User: What surface does this 94-residue minibinder cover on its target, a MutT/nudix family protein from Actinomycetes?

Target sequence: MPRRTLPRVTHHLIESRALEAAIRDAREATTVHDNALEWLLRPDAVSSGPLASEVWAFDTTLTRILLIDHRWRGWVPPGGKVDPGETPREAARRELFEETGVRAELLGTPATATVRSYHPDWKATMGLTYVAVLDRETPLTPEKGQPAAWRRLDEPWQGWFPEDRLRMRQHAALLAPRA

Starting binder: MSFSREGDKENFERLKDLLNDYLYLKEVLKERGESESVIEAELDELREEISGFSTEELREAEAVLLHIADHQDYDDDVFDDLFKIIREELRRRQ

Backbone model:
Amino acid sequence: MPRRTLPRVTHHLIESRALEAAIRDAREATTVHDNALEWLLRPDAVSSGPLASEVWAFDTTLTRILLIDHRWRGWVPPGGKVDPGETPREAARRELFEETGVRAELLGTPATATVRSYHPDWKATMGLTYVAVLDRETPLTPEKGQPAAWRRLDEPWQGWFPEDRLRMRQHAALLAPRA
Amino acid sequence: MSFSREGDKENFERLKDLLNDYLYLKEVLKERGESESVIEAELDELREEISGFSTEELREAEAVLLHIADHQDYDDDVFDDLFKIIREELRRRQ
């Protein structure tokens, strides 16, 4: 098929309520990766595409994490894009429920703020990570075709974001009571 | 980054062209209500185009397409056929 003029592509503009909430959460996050707060504060952040959010749901022993087996990304935390009318925290709660059936309180302190880029000239993908601590026996009702499971933090899994497991282990260590 | 600066830009532009062709195909088919046979013929042309990429280029394509999807306001399943075709081709080459 020969190359054609691209149909009108709708560029996502991040709503001010969502961006302001993302900035507040990034300032309070336990860890800010990749200078994510600086990226969120750029004048062009509003046109960088949808924010992403996700939940690190640890079990009460802080040795397991609740993941979903995404059809294209492999094992990843429950999460997704922030929809119109939502803050990143609201989106994280919605995605946790949609993808696993779990309704849980998210901790006040976010775990991380992150950015990703494959090229210096591309806009960053900006995301917020929130935390829940759950009983491992909490019933799960995952979406069809995307299983949900508790995965051990000390064993690798196949997923698009291999750095996640180390980051989760580091965060779990910060949540743990001191000896 | 996992690839060279010059080669990365060339592959990225080819993948953008592929994505634009795919999105155009979906828009035209949706708007015109085309028959299943027309849809399948267009998908076959897409498969042929994908077969012309190297294995390394196709592995990079998944990352590039996910990156592009993350920056656009698309439904989660917009790229399903494209990812499926790419993965089928990668599996065939094993």

Advisor: It covers mostly loops, including the target's N-terminal stretch, Arg71 to Arg73, Tyr118 to Ala124 and Trp160, along with the strand residues Lys81 and Thr125. The binder's third and fourth helices and their connecting loop supply most of the contact. Every structure and binding verdict here comes from computation, not from experiment.

User: What does F12Y do in the binder's first helix?

Advisor: This mutant is a better predicted binder and becomes the parent. Phe12 rests against the target's Trp122, whereas tyrosine only grazes it, and binder Asp73 loses contact with target His12. These changes don't explain the gain.

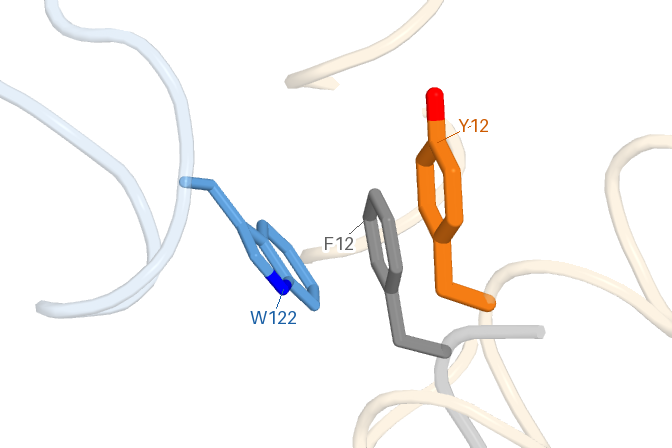
F12Y beside target Trp122, with the old side chain gray, the new one orange and target residues blue. Each close-up shows one of several predicted models, with close polar atoms joined by dashes; a bond that most other predictions lack is treated as absent in the text.

User: What about D8S with L23E, in the same helix?

Advisor: The prediction is essentially unchanged, so the parent stays. Ser8, like the aspartate, just brushes the target's His119 and Trp122. Glu23 adds a salt bridge to target Arg4 where leucine had no lasting contact, without evident benefit.

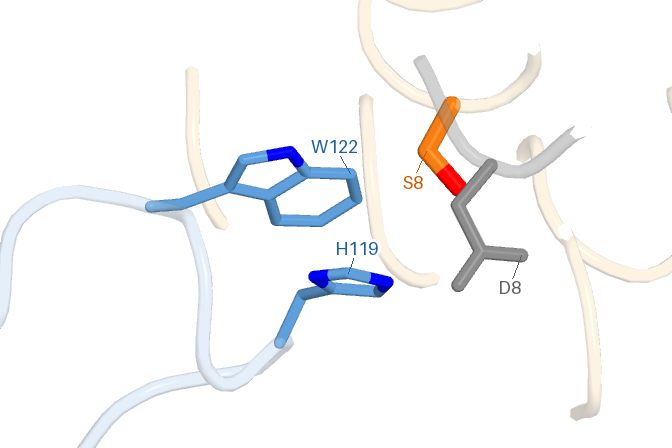
D8S with target His119 and Trp122.

User: And Q72F with F79L?

Advisor: The calculation favors this pair, and both carry forward. In the binder's loop, Phe72 keeps glutamine's contact with target Val9 and its backbone hydrogen bond to target Lys81. Leu79, in helix 4, lies against target Trp72 as phenylalanine did. A nonpolar ring may suit Val9 better, but neither substitution is isolated.

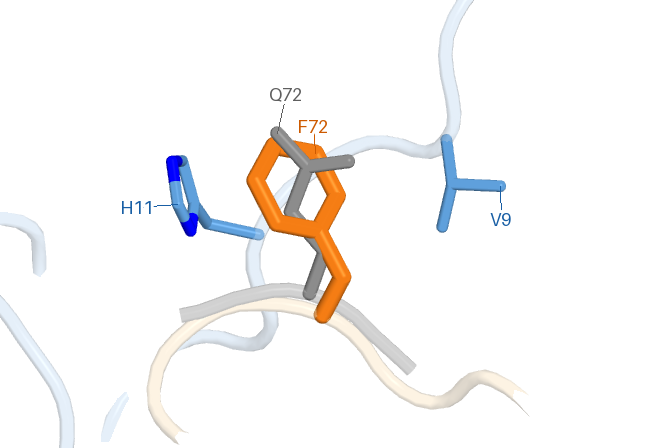
Q72F with target Val9 and His11.

User: How does E49V with A63E fare?

Advisor: It is predicted to bind more weakly and is dropped. Val49 in helix 2 gives up glutamate's salt bridge to target Arg3, although binder Asp21 gains one. In helix 3, Glu63 meets target Trp160 as alanine did, and binder Asp70 loses a backbone hydrogen bond to target Lys81. Placing a charge against the aromatic ring may contribute.

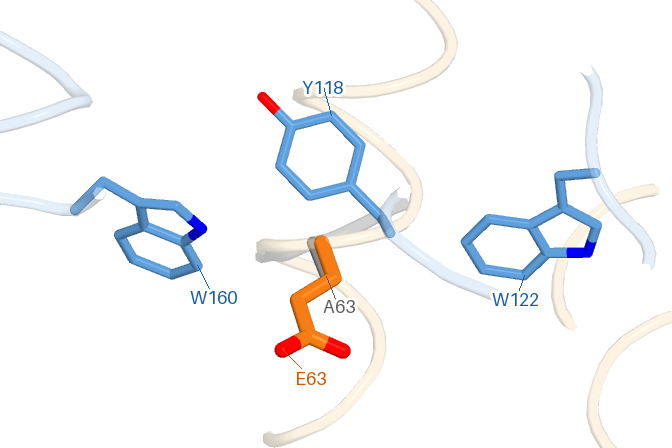
A63E with target Tyr118, Trp122 and Trp160.

User: What happens with D21E and D80S?

Advisor: This mutant is a poorer predicted binder than the parent. The longer Glu21 loses aspartate's salt bridge to target Arg8. Ser80 in helix 4 still touches target Trp72 but no longer hydrogen bonds to it. Either loss could be responsible.

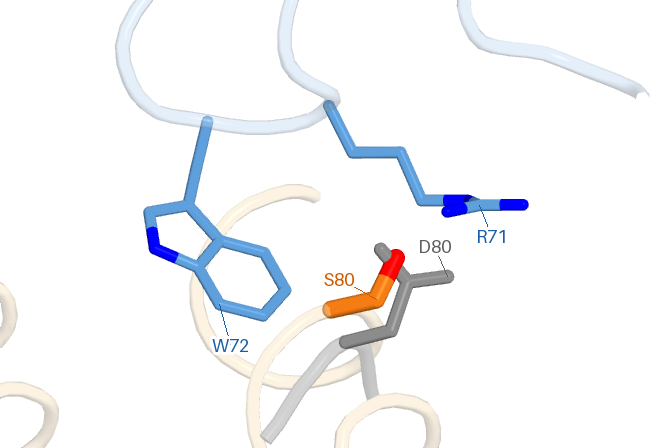
D80S with target Arg71 and Trp72.

User: And V64I together with F72E?

Advisor: The calculation has no clear preference, and the parent stands. Ile64 in helix 3 retains valine's contact with target Trp122. Glu72 leaves target Val9 and only skims Lys81. Either the binder's Phe72 is dispensable or the larger Ile64 offsets its loss.

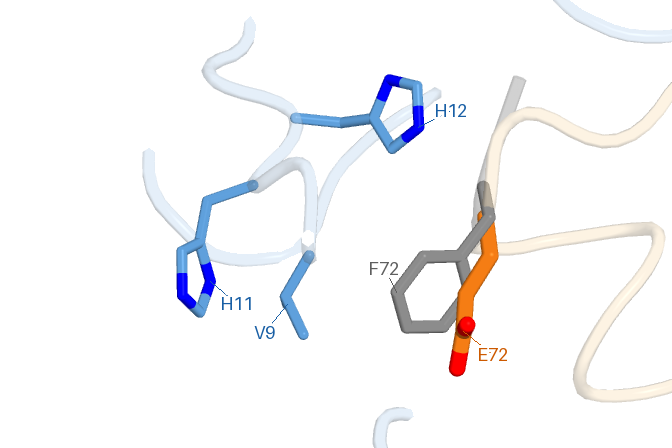
F72E with target Val9, His11 and His12.

User: What comes of D17E and E42D?

Advisor: Predicted binding stays about level, so neither is kept. Glu17 in helix 1 loses aspartate's salt bridge to target Arg8, suggesting that this bridge matters little. Position 42 in helix 2 makes no consistent contact with either side chain.

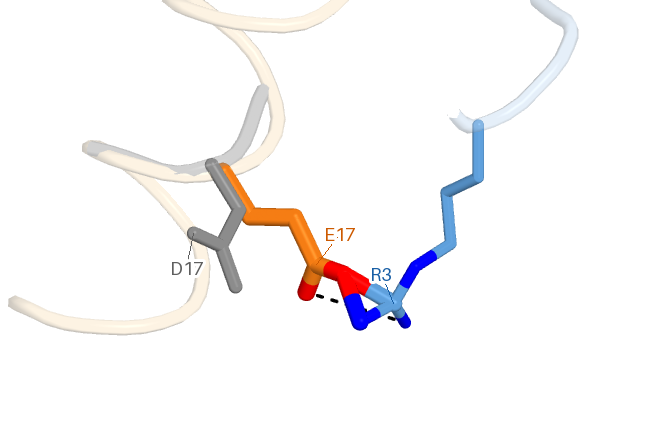
D17E with target Arg3, the old binder overlaid on the new pose.

User: How about A69Q and H71Q, at the end of helix 3?

Advisor: They are strongly disfavored by the calculation, which finds no reliable binding arrangement. In the parent, Ala69 sits against target Trp72, and its backbone hydrogen bonds to target Lys81. His71 fits against the target's Pro50, Lys123 and Ala124, hydrogen bonding to the Lys123 backbone. Glutamine may crowd the first site or fail to replace the flat ring at the second.

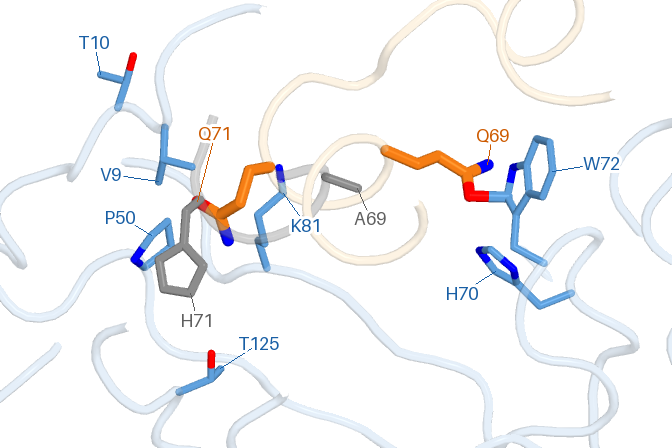
H71Q and A69Q with target residues including Pro50, Trp72, Lys81 and Thr125.

User: What does H67R do alone?

Advisor: It makes a far poorer predicted binder, with no dependable placement on the target. The parent's His67, in helix 3, nestles against target Trp122 and Lys123. Arginine is longer and positively charged, so it probably fits badly beside that tryptophan and lysine.

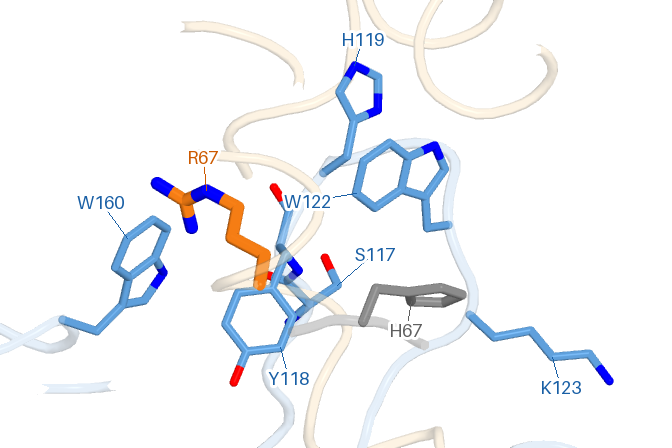
H67R overlaid on the parent's pose, with target residues including Tyr118, Trp122 and Lys123.

User: And E49D with R87V?

Advisor: Weaker binding is predicted, and the parent remains. The shorter Asp49 loses the salt bridge to target Arg3. In helix 4, Arg87 hydrogen bonds to the backbone of target Arg71 and Trp72, which valine's short, nonpolar side chain cannot do. The two losses can't be separated here.

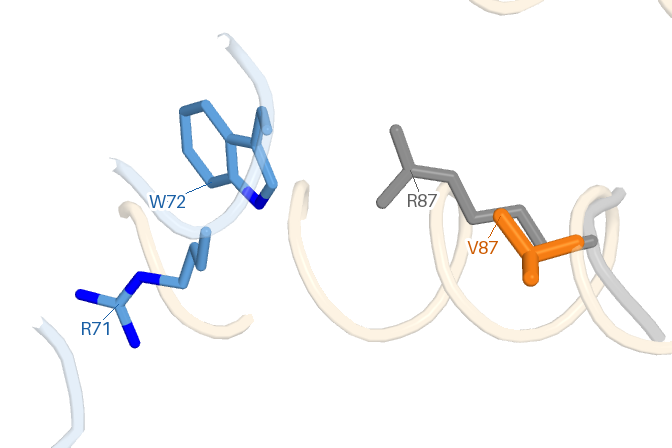
R87V with target Arg71 and Trp72.

User: What about E49Q with F83V?

Advisor: This mutant is predicted to bind much more weakly, and its position on the target becomes uncertain. Neutral Gln49 cannot form glutamate's salt bridge to target Arg3. Val83 removes a helix 4 ring that lies against target Trp72, plausibly leaving that tryptophan poorly covered.

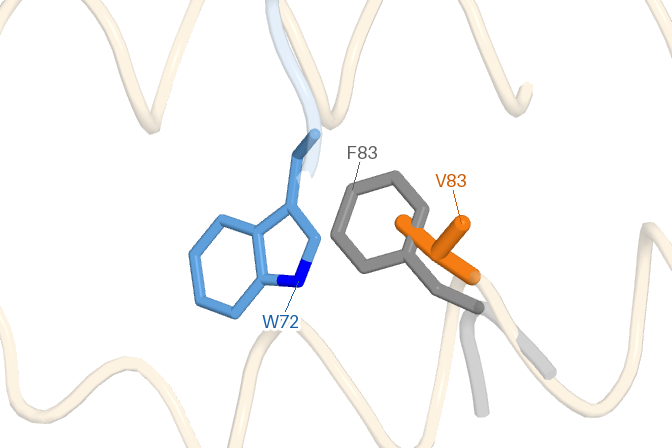
F83V overlaid on the parent's pose, with target Trp72.

User: And if E49Q accompanies A63R?

Advisor: That mutant is about as good a predicted binder as the parent, which stays. The bridge to target Arg3 disappears, and binder Asp70 loses a hydrogen bond to target Tyr118. Arg63 reaches beyond alanine's contact with Trp160 to the target's Trp122 and Tyr118, hydrogen bonding to the latter's backbone. Since E49Q is tolerated here, F83V is the likelier cause of the previous collapse, though Arg63 could be compensating.

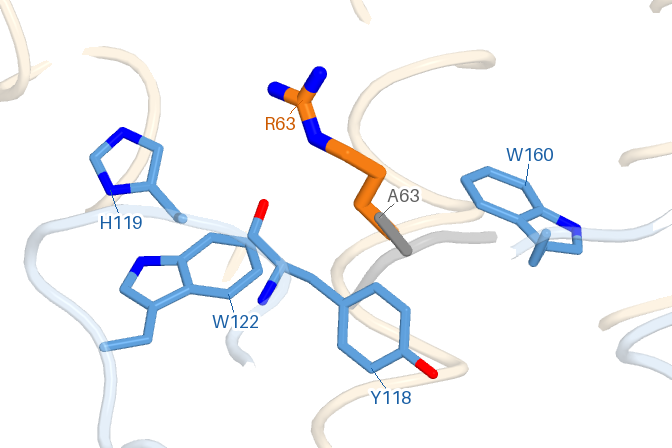
A63R with target Tyr118, His119, Trp122 and Trp160.

User: How do A63I and L66H fare in helix 3?

Advisor: The mutant is predicted to bind more tightly and becomes the parent. Ile63 touches target Tyr118 as well as Trp160, bringing more nonpolar surface to these rings than alanine. His66 keeps leucine's contacts with the target's Trp72, Arg73, Tyr118 and Trp160, and adds hydrogen bonding to Arg73. The binder's Met1 and Phe3 also gain contacts. Both substitutions plausibly help, but their shares are unknown.

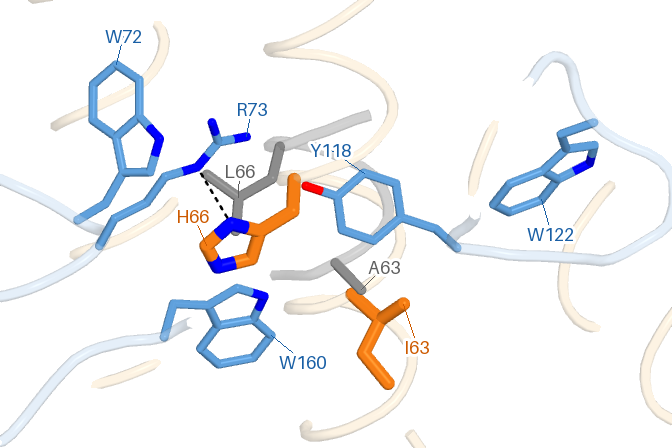
L66H and A63I with target Trp72, Arg73, Tyr118, Trp122 and Trp160.

User: What is the effect of Y24S with D70A?

Advisor: The calculation heavily disfavors it, so it is discarded. Asp70 in helix 3 forms salt bridges with target Arg73 and Arg116 and hydrogen bonds to Tyr118 and Thr125, all of which alanine forfeits. In helix 1, Tyr24 covers the target's Leu6, Pro7 and Arg8, while serine reaches only Leu6. Losing the aspartate's network is probably the larger cost, though it isn't isolated.

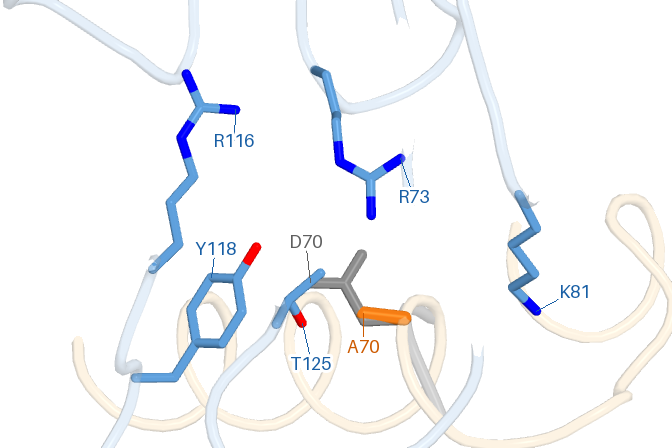
D70A with target Arg73, Lys81, Arg116, Tyr118 and Thr125.

User: And K16I with V38A?

Advisor: There is little predicted difference, and the parent is retained. Ile16 in helix 1 loses lysine's contact with target Trp122, while position 38 in helix 2 has no regular target partner before or after. Contacts gained elsewhere, such as binder His67 with target Lys123, may balance the losses.

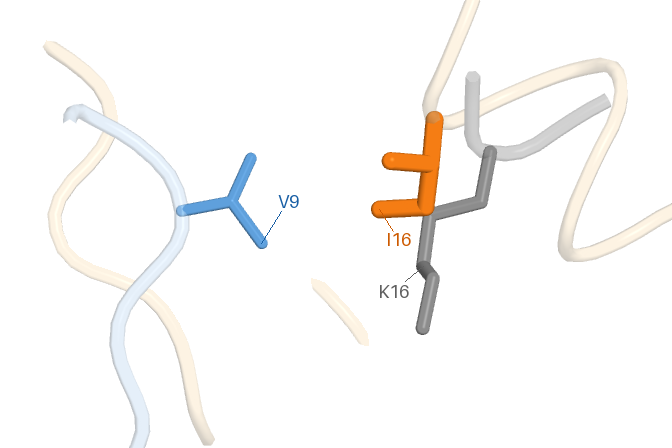
K16I with target Val9, the old binder overlaid on the new pose.

User: What about N20D with V64I?

Advisor: This mutant is a better predicted binder, and both substitutions are kept. Neither asparagine nor aspartate at position 20, in helix 1, holds a contact, and Ile64 meets target Trp122 as valine did. The binder's Met1 and Phe3 lose contact with target Tyr118. The contacts leave the gain unexplained, and V64I gave no net benefit alongside F72E.

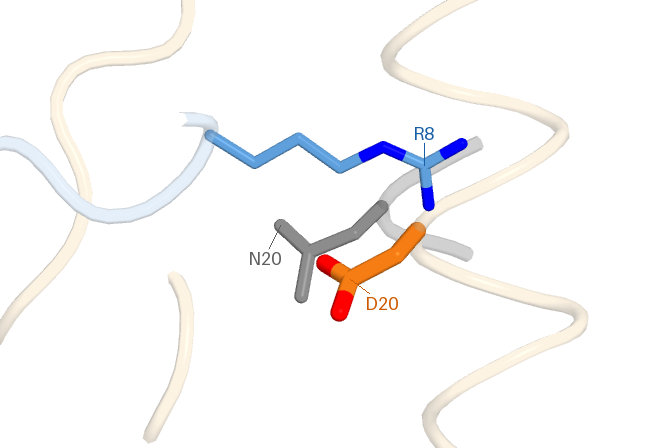
N20D with target Arg8.

User: Which design is best overall, and what does this target want?

Advisor: That last mutant is best, carrying F12Y, N20D, A63I, V64I, L66H, Q72F and F79L. It is a far better predicted binder than the start, with a confidently modelled interface.

Final binder: MSFSREGDKENYERLKDLLDDYLYLKEVLKERGESESVIEAELDELREEISGFSTEELREAEIILHHIADHFDYDDDVLDDLFKIIREELRRRQ

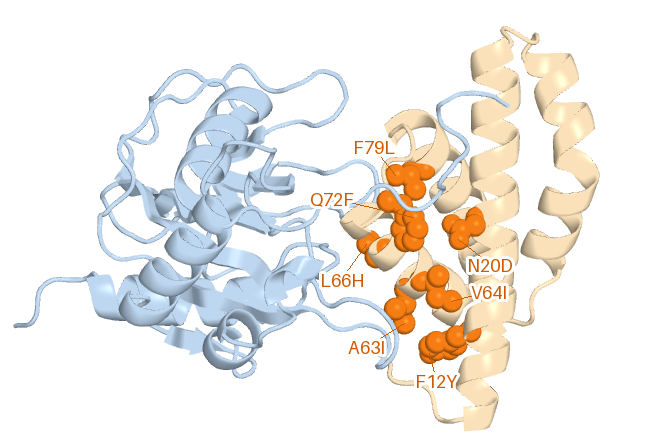
The final complex, with the target pale blue, the binder pale orange and side chains that differ from the start as orange spheres.

The predictions favor a third helix that pairs nonpolar contact with well-placed polar groups. The binder's Ile63 and Ile64 cover the target's Tyr118, Trp160 and Trp122, His66 hydrogen bonds to target Arg73, and Asp70 pairs with target Arg73 and Arg116. They also favor keeping the binder's compact His67, small Ala69 and His71 ring. Around target Trp72, they favor the binder's aromatic Phe83, acidic Asp80 and Arg87, which reaches the target's backbone.

Apart from His67, these preferences rest on paired substitutions. The calculation argues most against arginine at binder position 67, glutamines at 69 and 71 together, and mutants that shrink Asp70 or Phe83. Salt bridges to the target's N-terminal arginines appear less important.